Researcher: The target is an adhesin from Bacillales, or possibly one domain of it: MKITEVAENKLLEMIKENGAQGIRFYFAGQGCCGPQLGVSLDSPETTDKVLMINKIQVAMDERVQDMTEAVVIDFTEGGLVLSGLPEQNC

The starting binder is a nanobody: QVQLVESGGALVQPGGSLRLSCAASGFTVRNSSMRWYRQAPGKEREWVAYIPAGGGSTSYEDSVKGRFTISRDDARNTVYLQMNSLKPEDTAVYYCAKFDLRPNSPDPFSWGQGTQVTVSS

The two are predicted to dock like this:
Amino acid sequence: MKITEVAENKLLEMIKENGAQGIRFYFAGQGCCGPQLGVSLDSPETTDKVLMINKIQVAMDERVQDMTEAVVIDFTEGGLVLSGLPEQNC
Amino acid sequence: QVQLVESGGALVQPGGSLRLSCAASGFTVRNSSMRWYRQAPGKEREWVAYIPAGGGSTSYEDSVKGRFTISRDDARNTVYLQMNSLKPEDTAVYYCAKFDLRPNSPDPFSWGQGTQVTVSS
Repeated sequence: MKITEVAENKLLEMIKENGAQGIRFYFAGQGCCGPQLGVSLDSPETTDKVLMINKIQVAMDERVQDMTEAVVIDFTEGGLVLSGLPEQNC
Repeated sequence: QVQLVESGGALVQPGGSLRLSCAASGFTVRNSSMRWYRQAPGKEREWVAYIPAGGGSTSYEDSVKGRFTISRDDARNTVYLQMNSLKPEDTAVYYCAKFDLRPNSPDPFSWGQGTQVTVSS
């Protein structure tokens, strides 16, 4: 997983402004084309994999850890963007 | 569709207490972290309190620690902010909010309409 410099700066601002420790990738349920994930400003849960990526604490629910391996977090004119998610097979 | 409706704002004297409510629909409050914010006239919105999904430790902005308590009632799908020892500087519109970034989501925040709290003699 990678976080671009622009995205890191925006995330650090959001973490500070929202009283968070970092970001958390969570299991958002089963979609028609496979598991879905989301990103929240939650603290890590006991069974999470926790990494420091640059200056960002990143927690990952064990059910989505493999999905995040190639993820890139970027910031564009449309806001924060997640890319590199596994392709859908439906 | 996510909807948040704040209520309980009022005019109170300094040292008074209020309990704000945030009724949620379109998601389950138990499974989501929730936050309270406030915005005073002419100022930027600031974070006030945090309650994690499930069980876990709440946290607060330094100026409200010991005076405000965030809680939730999962059965009613509602978040509360108990505000004690209110001061004039607590005067603001109070909002509850949910943060959730999904692929292709342009704005990860869901906000309510807000509820006005005025602390004045």

Where do they meet?

Modeller: The structures and outcomes are all computed predictions, with no experimental confirmation. Numbering runs sequentially along each chain, without an antibody scheme. The binder's CDR3 loop lies against target helix residue M14 and strand residues including Y26, V39, L80 and L82. Binder R35, Y37 and W47 gather around target N18, while binder S33 and Y50 reach the target loop carrying D42 and S43. Each trial is compared with the parent sequence, meaning the best design so far.

Researcher: Would the R35V variant bind the target better or worse than the parent sequence?

Modeller: Far worse, by prediction. R35, in CDR1, rests against target N18 and L41 and hydrogen-bonds to their backbones. Valine is short and has no side-chain donor, which may explain why the variant cannot be placed reliably.

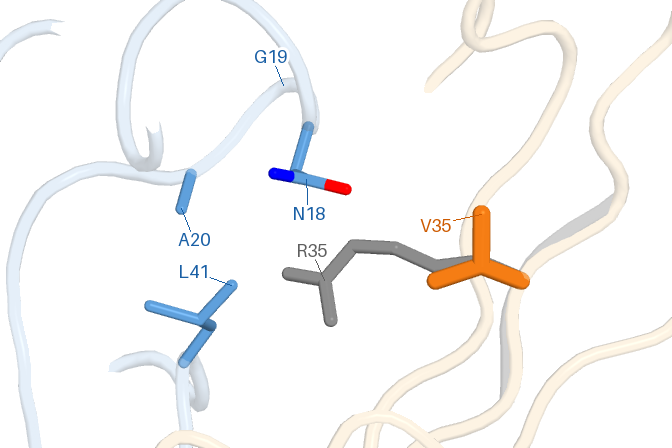
R35V laid onto the earlier design's pose, with the old side chain gray, the new one orange, and target N18, G19, A20 and L41 blue. Throughout, dashed lines are the polar contacts of just the one model drawn; the text counts only contacts that most of the models share.

Researcher: Does F99W render the binder less effective?

Modeller: No, it is predicted to be more effective. In CDR3, F99 contacts target M14, S40 and L41. Tryptophan keeps these and adds L11 and V39, so its larger ring probably fills this hydrophobic patch better. Elsewhere, binder R102 moves its hydrogen bond from target Y26 to the L37 backbone. F99W is carried forward.

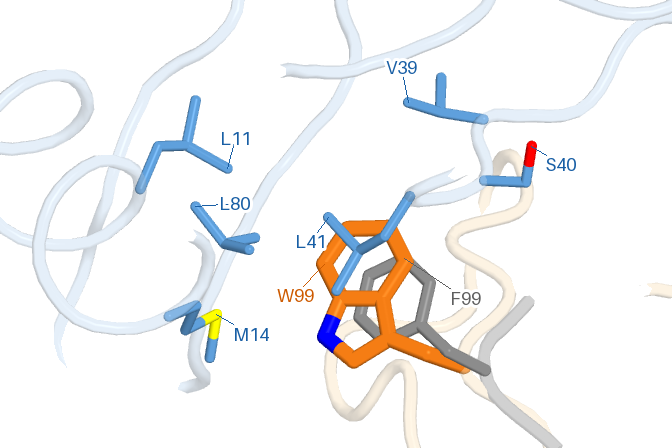
F99W with target L11, M14, V39, S40, L41 and L80.

Researcher: Is the P103F variant a poorer binder than the parent sequence?

Modeller: Yes, a far poorer one as modelled. This CDR3 proline nestles against target L82 and L85, whereas phenylalanine finds no lasting contact. Binder W99 also loses target L11, suggesting that proline helps shape the loop.

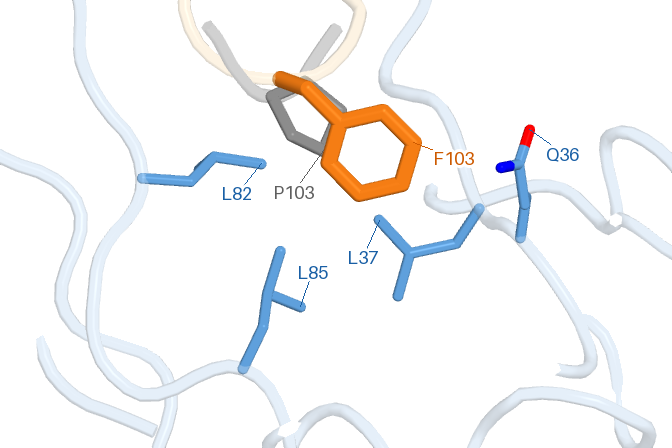
P103F with target Q36, L37, L82 and L85.

Researcher: Will the target be bound less tightly after R35F?

Modeller: Yes, far less tightly, the prediction says, and no dependable pose emerges. Phenylalanine has bulk, but cannot replace arginine's hydrogen bonds to the backbones of target N18 and L41.

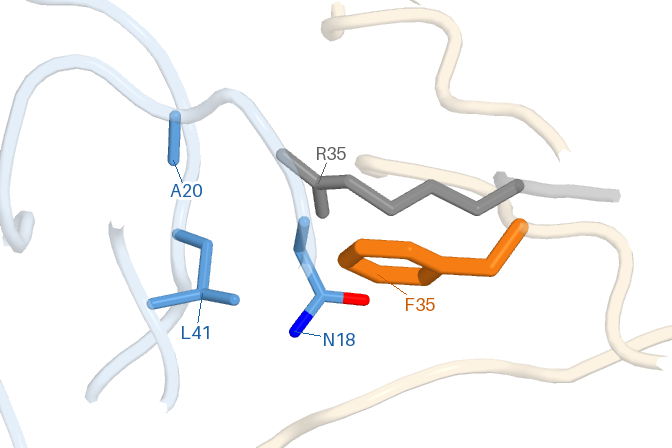
R35F with target N18, A20 and L41.

Researcher: Is the effect of W99L on affinity enhancing, neutral or detrimental?

Modeller: Detrimental, as computed. Leucine keeps target L41 and picks up N18, but gives up L11, M14, V39 and S40. The binder shifts, bringing its L101 against target M14 and L41, which apparently does not make up for the missing ring.

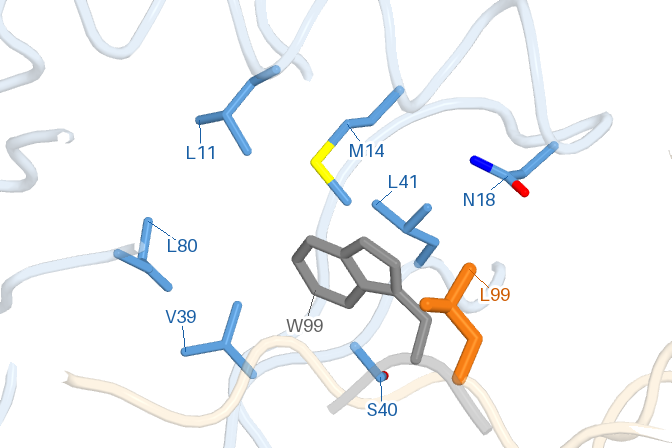
W99L with target L11, M14, N18, V39, S40, L41 and L80.

Researcher: Consider R35Y. Does it raise, lower or preserve binding?

Modeller: It lowers predicted binding greatly, leaving the pose uncertain. Tyrosine can donate a hydrogen bond, but its rigid ring probably cannot approach the backbones of target N18 and L41 as flexible arginine does.

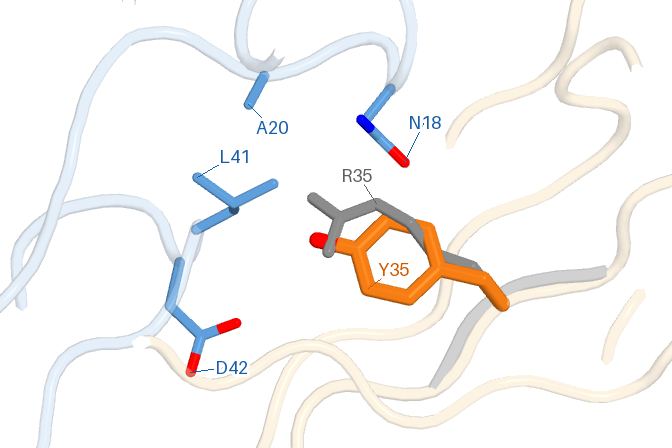
R35Y laid onto the earlier design's pose, with target N18, A20, L41 and D42.

Researcher: Would L101Q bind better or worse than the parent sequence?

Modeller: Worse, in the prediction. This CDR3 position keeps its backbone hydrogen bond with target V39, but loses leucine's packing against V39, L80 and L82. A polar amide seems ill suited to those hydrophobic side chains.

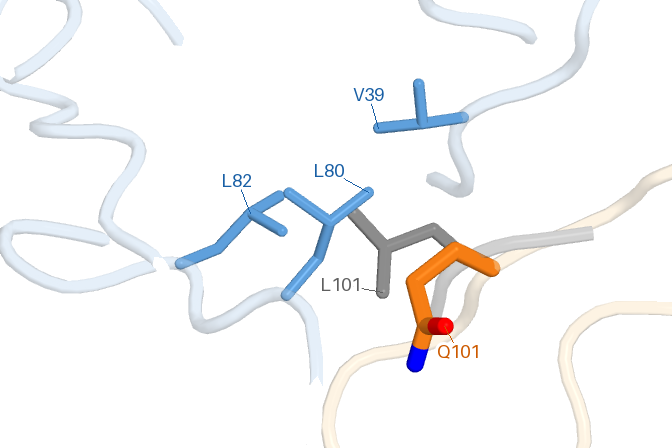
L101Q with target V39, L80 and L82.

Researcher: Does S33Y make the binder less effective?

Modeller: Yes, it is expected to be far less effective. S33, in CDR1, hydrogen-bonds to target D42. With tyrosine there is no reliable pose, perhaps because the ring crowds a space that fits serine.

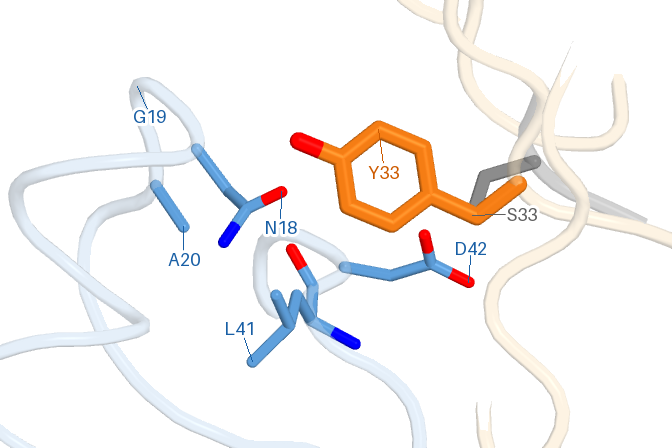
S33Y laid onto the earlier design's pose, with target N18, G19, A20, L41 and D42.

Researcher: Is the G54N variant a poorer binder?

Modeller: No, it is modelled as a better one. G54, in CDR2, has no consistent target contact, and asparagine only grazes target E45, so the contacts do not really explain the gain. G54N joins F99W in the parent sequence.

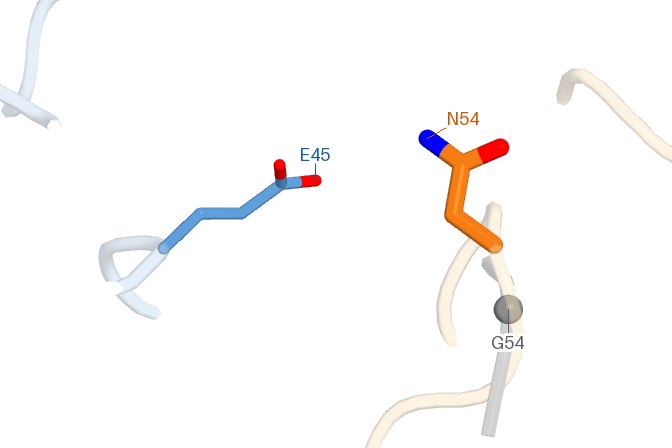
G54N with target E45.

Researcher: Will the target be held less tightly after P52R?

Modeller: No, more tightly, by prediction. This CDR2 proline only brushes target D42. Arginine lies against D42, hydrogen-bonds to the backbone and side chain of S43, and forms a salt bridge with E45. Matching this acidic loop appears to outweigh the nearby positive charge of target R24. P52R is kept too.

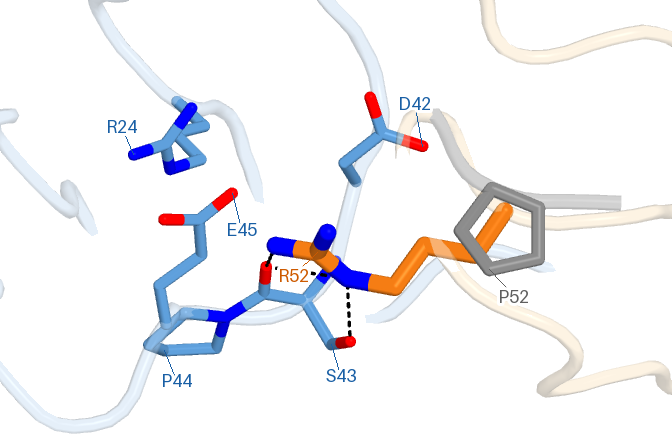
P52R with target R24, D42, S43, P44 and E45.

Researcher: How would you classify R52F: enhancing, neutral or detrimental?

Modeller: Strongly detrimental to predicted affinity. Phenylalanine touches target D42 and S43, but the hydrogen bonds to S43 and the salt bridge with E45 vanish. Binder R35 also loses its bond to the target L41 backbone. Simply covering this polar loop seems insufficient.

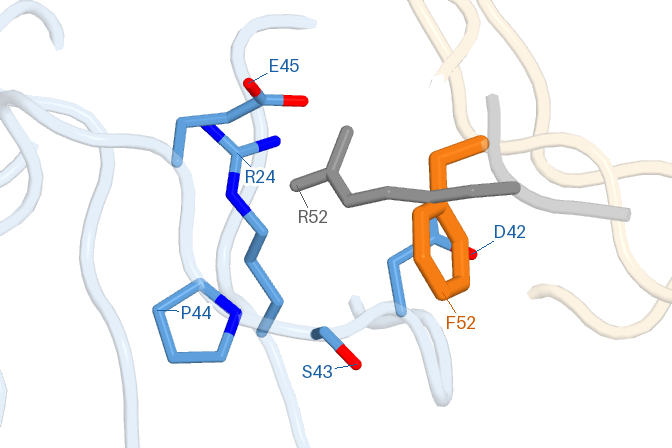
R52F with target R24, D42, S43, P44 and E45.

Researcher: Take R52Y. Does it raise, lower or preserve binding?

Modeller: It lowers modelled binding sharply. The pose changes, with tyrosine lying against target N18 and G19 instead of the acidic loop, and binder R35 loses its hydrogen bonds to the target backbone. A hydroxyl is apparently no substitute for arginine's charge and reach.

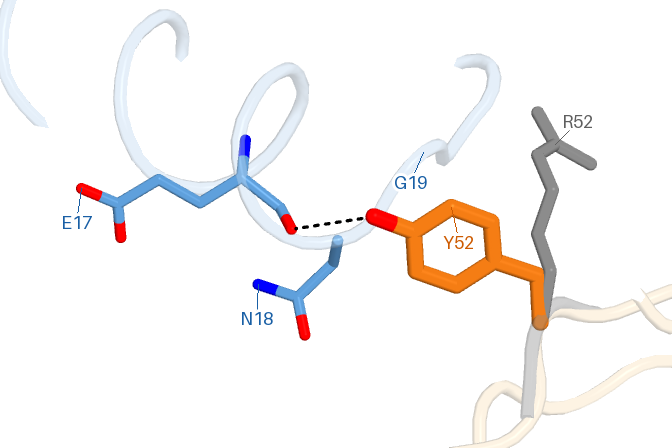
R52Y with the old binder laid onto the new pose, showing target E17, N18 and G19.

Researcher: Would P103Y bind better or worse than the parent sequence?

Modeller: Worse, as computed. Tyrosine retains proline's contacts with target L82 and L85, though binder F109 loses target N18. The contacts explain little here; as with phenylalanine, the cost may lie in losing proline's restraint on the loop.

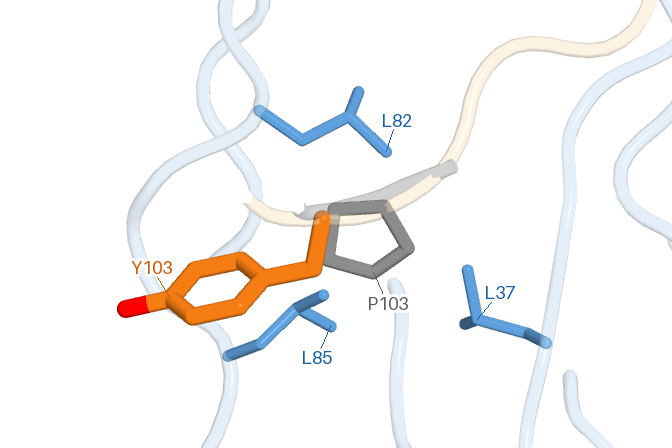
P103Y with target L37, L82 and L85.

Researcher: Does W99D leave the binder less effective?

Modeller: Yes, far less effective in the prediction. Aspartate touches target L41 and hydrogen-bonds to its backbone, but loses L11, M14, V39 and S40 as the binder moves. It also sits near target D42, so charge repulsion probably compounds the lost hydrophobic packing.

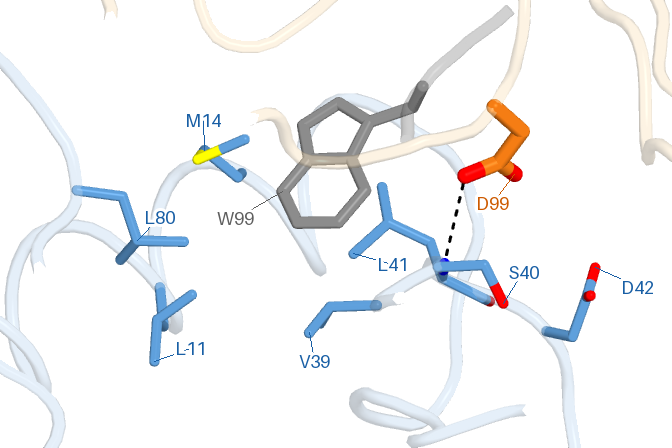
W99D with target L11, M14, V39, S40, L41, D42 and L80.

Researcher: Is R102Y a poorer binder than the parent sequence?

Modeller: No, it is predicted to be roughly equivalent. In CDR3, arginine's hydrogen bond to the target L37 backbone gives way to tyrosine's bond to target Y26 and contact with G38. That looks like an even trade, and R102 stays.

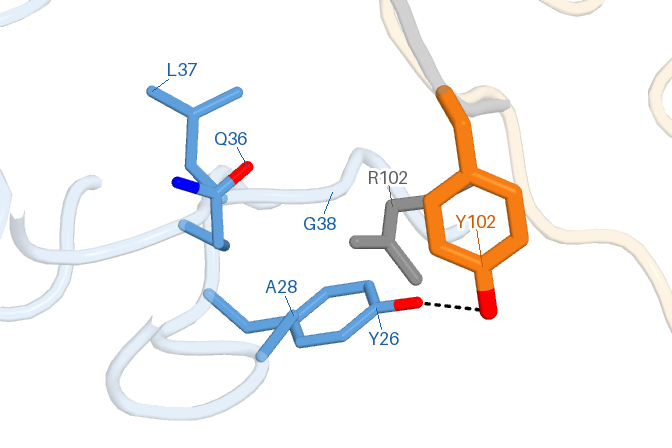
R102Y with target Y26, A28, Q36, L37 and G38.

Researcher: Will the target be bound less tightly after R35N?

Modeller: Yes, far less tightly, as modelled. Asparagine is polar but seems too short: it only skims target N18, without arginine's bonds to the N18 and L41 backbones. The binder repositions, and its framework residues Y37 and W47 lose target N18 too.

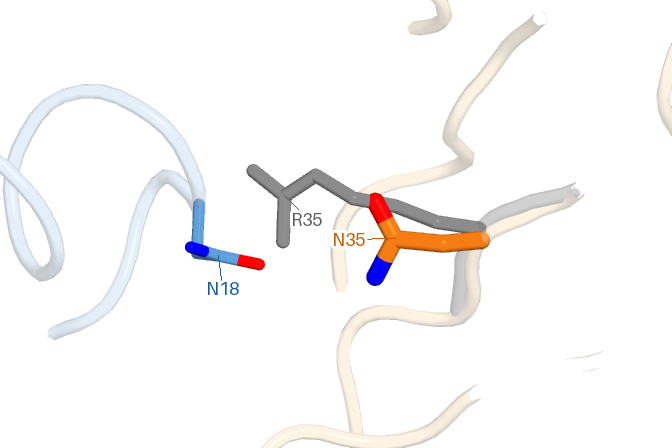
R35N with the old binder laid onto the new pose, showing target N18.

Researcher: With R52 and N54 now in the binder, is W99L enhancing, neutral or detrimental?

Modeller: Strongly detrimental to computed affinity. Leucine again contacts only target N18 and L41 in place of tryptophan's broad patch. This time the altered pose also costs binder Y50 and R52 their contacts with target D42, which may explain the larger penalty.

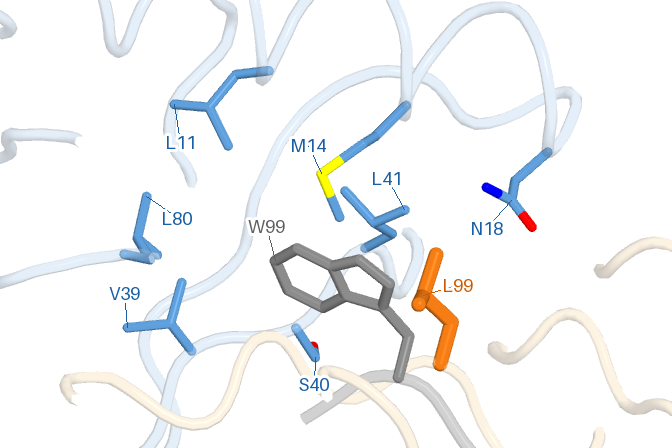
W99L with target L11, M14, N18, V39, S40, L41 and L80.

Researcher: Consider P106L. Does it raise, lower or preserve binding?

Modeller: It roughly preserves predicted binding. This CDR3 proline rests on target G78 and G79 and shares a backbone hydrogen bond with L80. Leucine keeps G78 and that bond, which may be why the side chain matters little. The parent sequence retains P106.

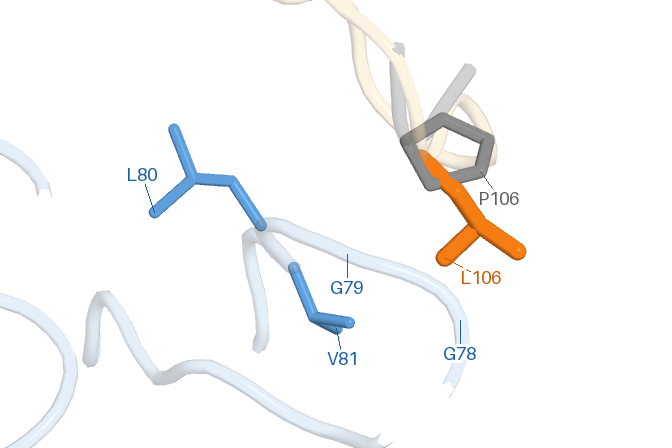
P106L with target G78, G79, L80 and V81.

Researcher: Would R35Y bind better or worse than the current parent sequence?

Modeller: Far worse, by prediction. Tyrosine hardly reaches target L41 and lacks arginine's bonds to the N18 and L41 backbones. The binder moves, and its Y37 and W47 no longer lie against target N18. The CDR2 changes do not appear to make R35 dispensable.

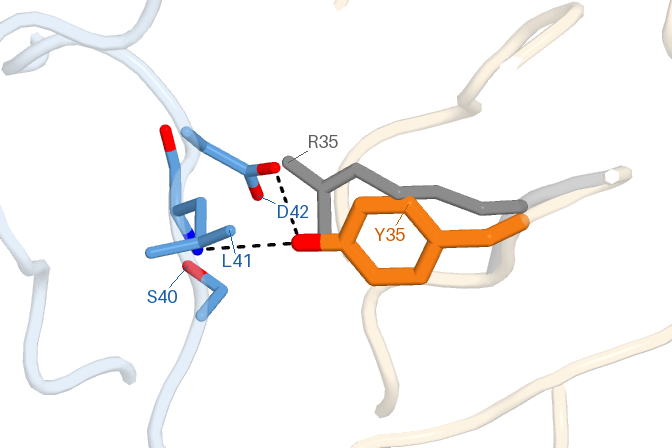
R35Y with the old binder laid onto the new pose, showing target S40, L41 and D42.

Researcher: Which design is best overall?

Modeller: P52R/G54N/F99W, which has a confidently modelled interface and is predicted to bind far better than the start: QVQLVESGGALVQPGGSLRLSCAASGFTVRNSSMRWYRQAPGKEREWVAYIRANGGSTSYEDSVKGRFTISRDDARNTVYLQMNSLKPEDTAVYYCAKWDLRPNSPDPFSWGQGTQVTVSS

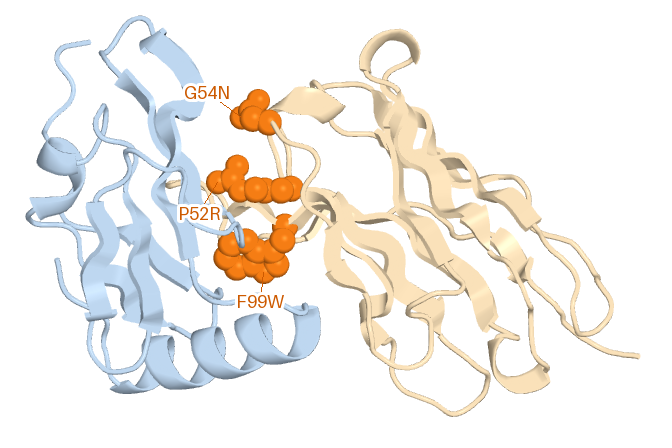
The whole final complex, with the target pale blue, the binder pale orange and the side chains of P52R/G54N/F99W as orange spheres.

Researcher: What does this target want from a binder?

Modeller: The predictions favor a hydrophobic CDR3 surface supported by long polar side chains. Tryptophan at binder position 99 covers target L11, M14, V39 and L41, leucine at 101 meets target V39, L80 and L82, and proline at 103 sits against target L82 and L85. Arginine at 35 reaches the target backbone at N18 and L41, while arginine at 52 engages target D42, S43 and E45. Asparagine is favored over glycine at 54, for unclear reasons.

They disfavor short or aromatic replacements at binder position 35, aromatic rings at 52 and 103, tyrosine at 33, smaller or acidic residues at 99, and glutamine at 101. There is more freedom at 102 and 106, where tyrosine and leucine respectively leave predicted binding about the same.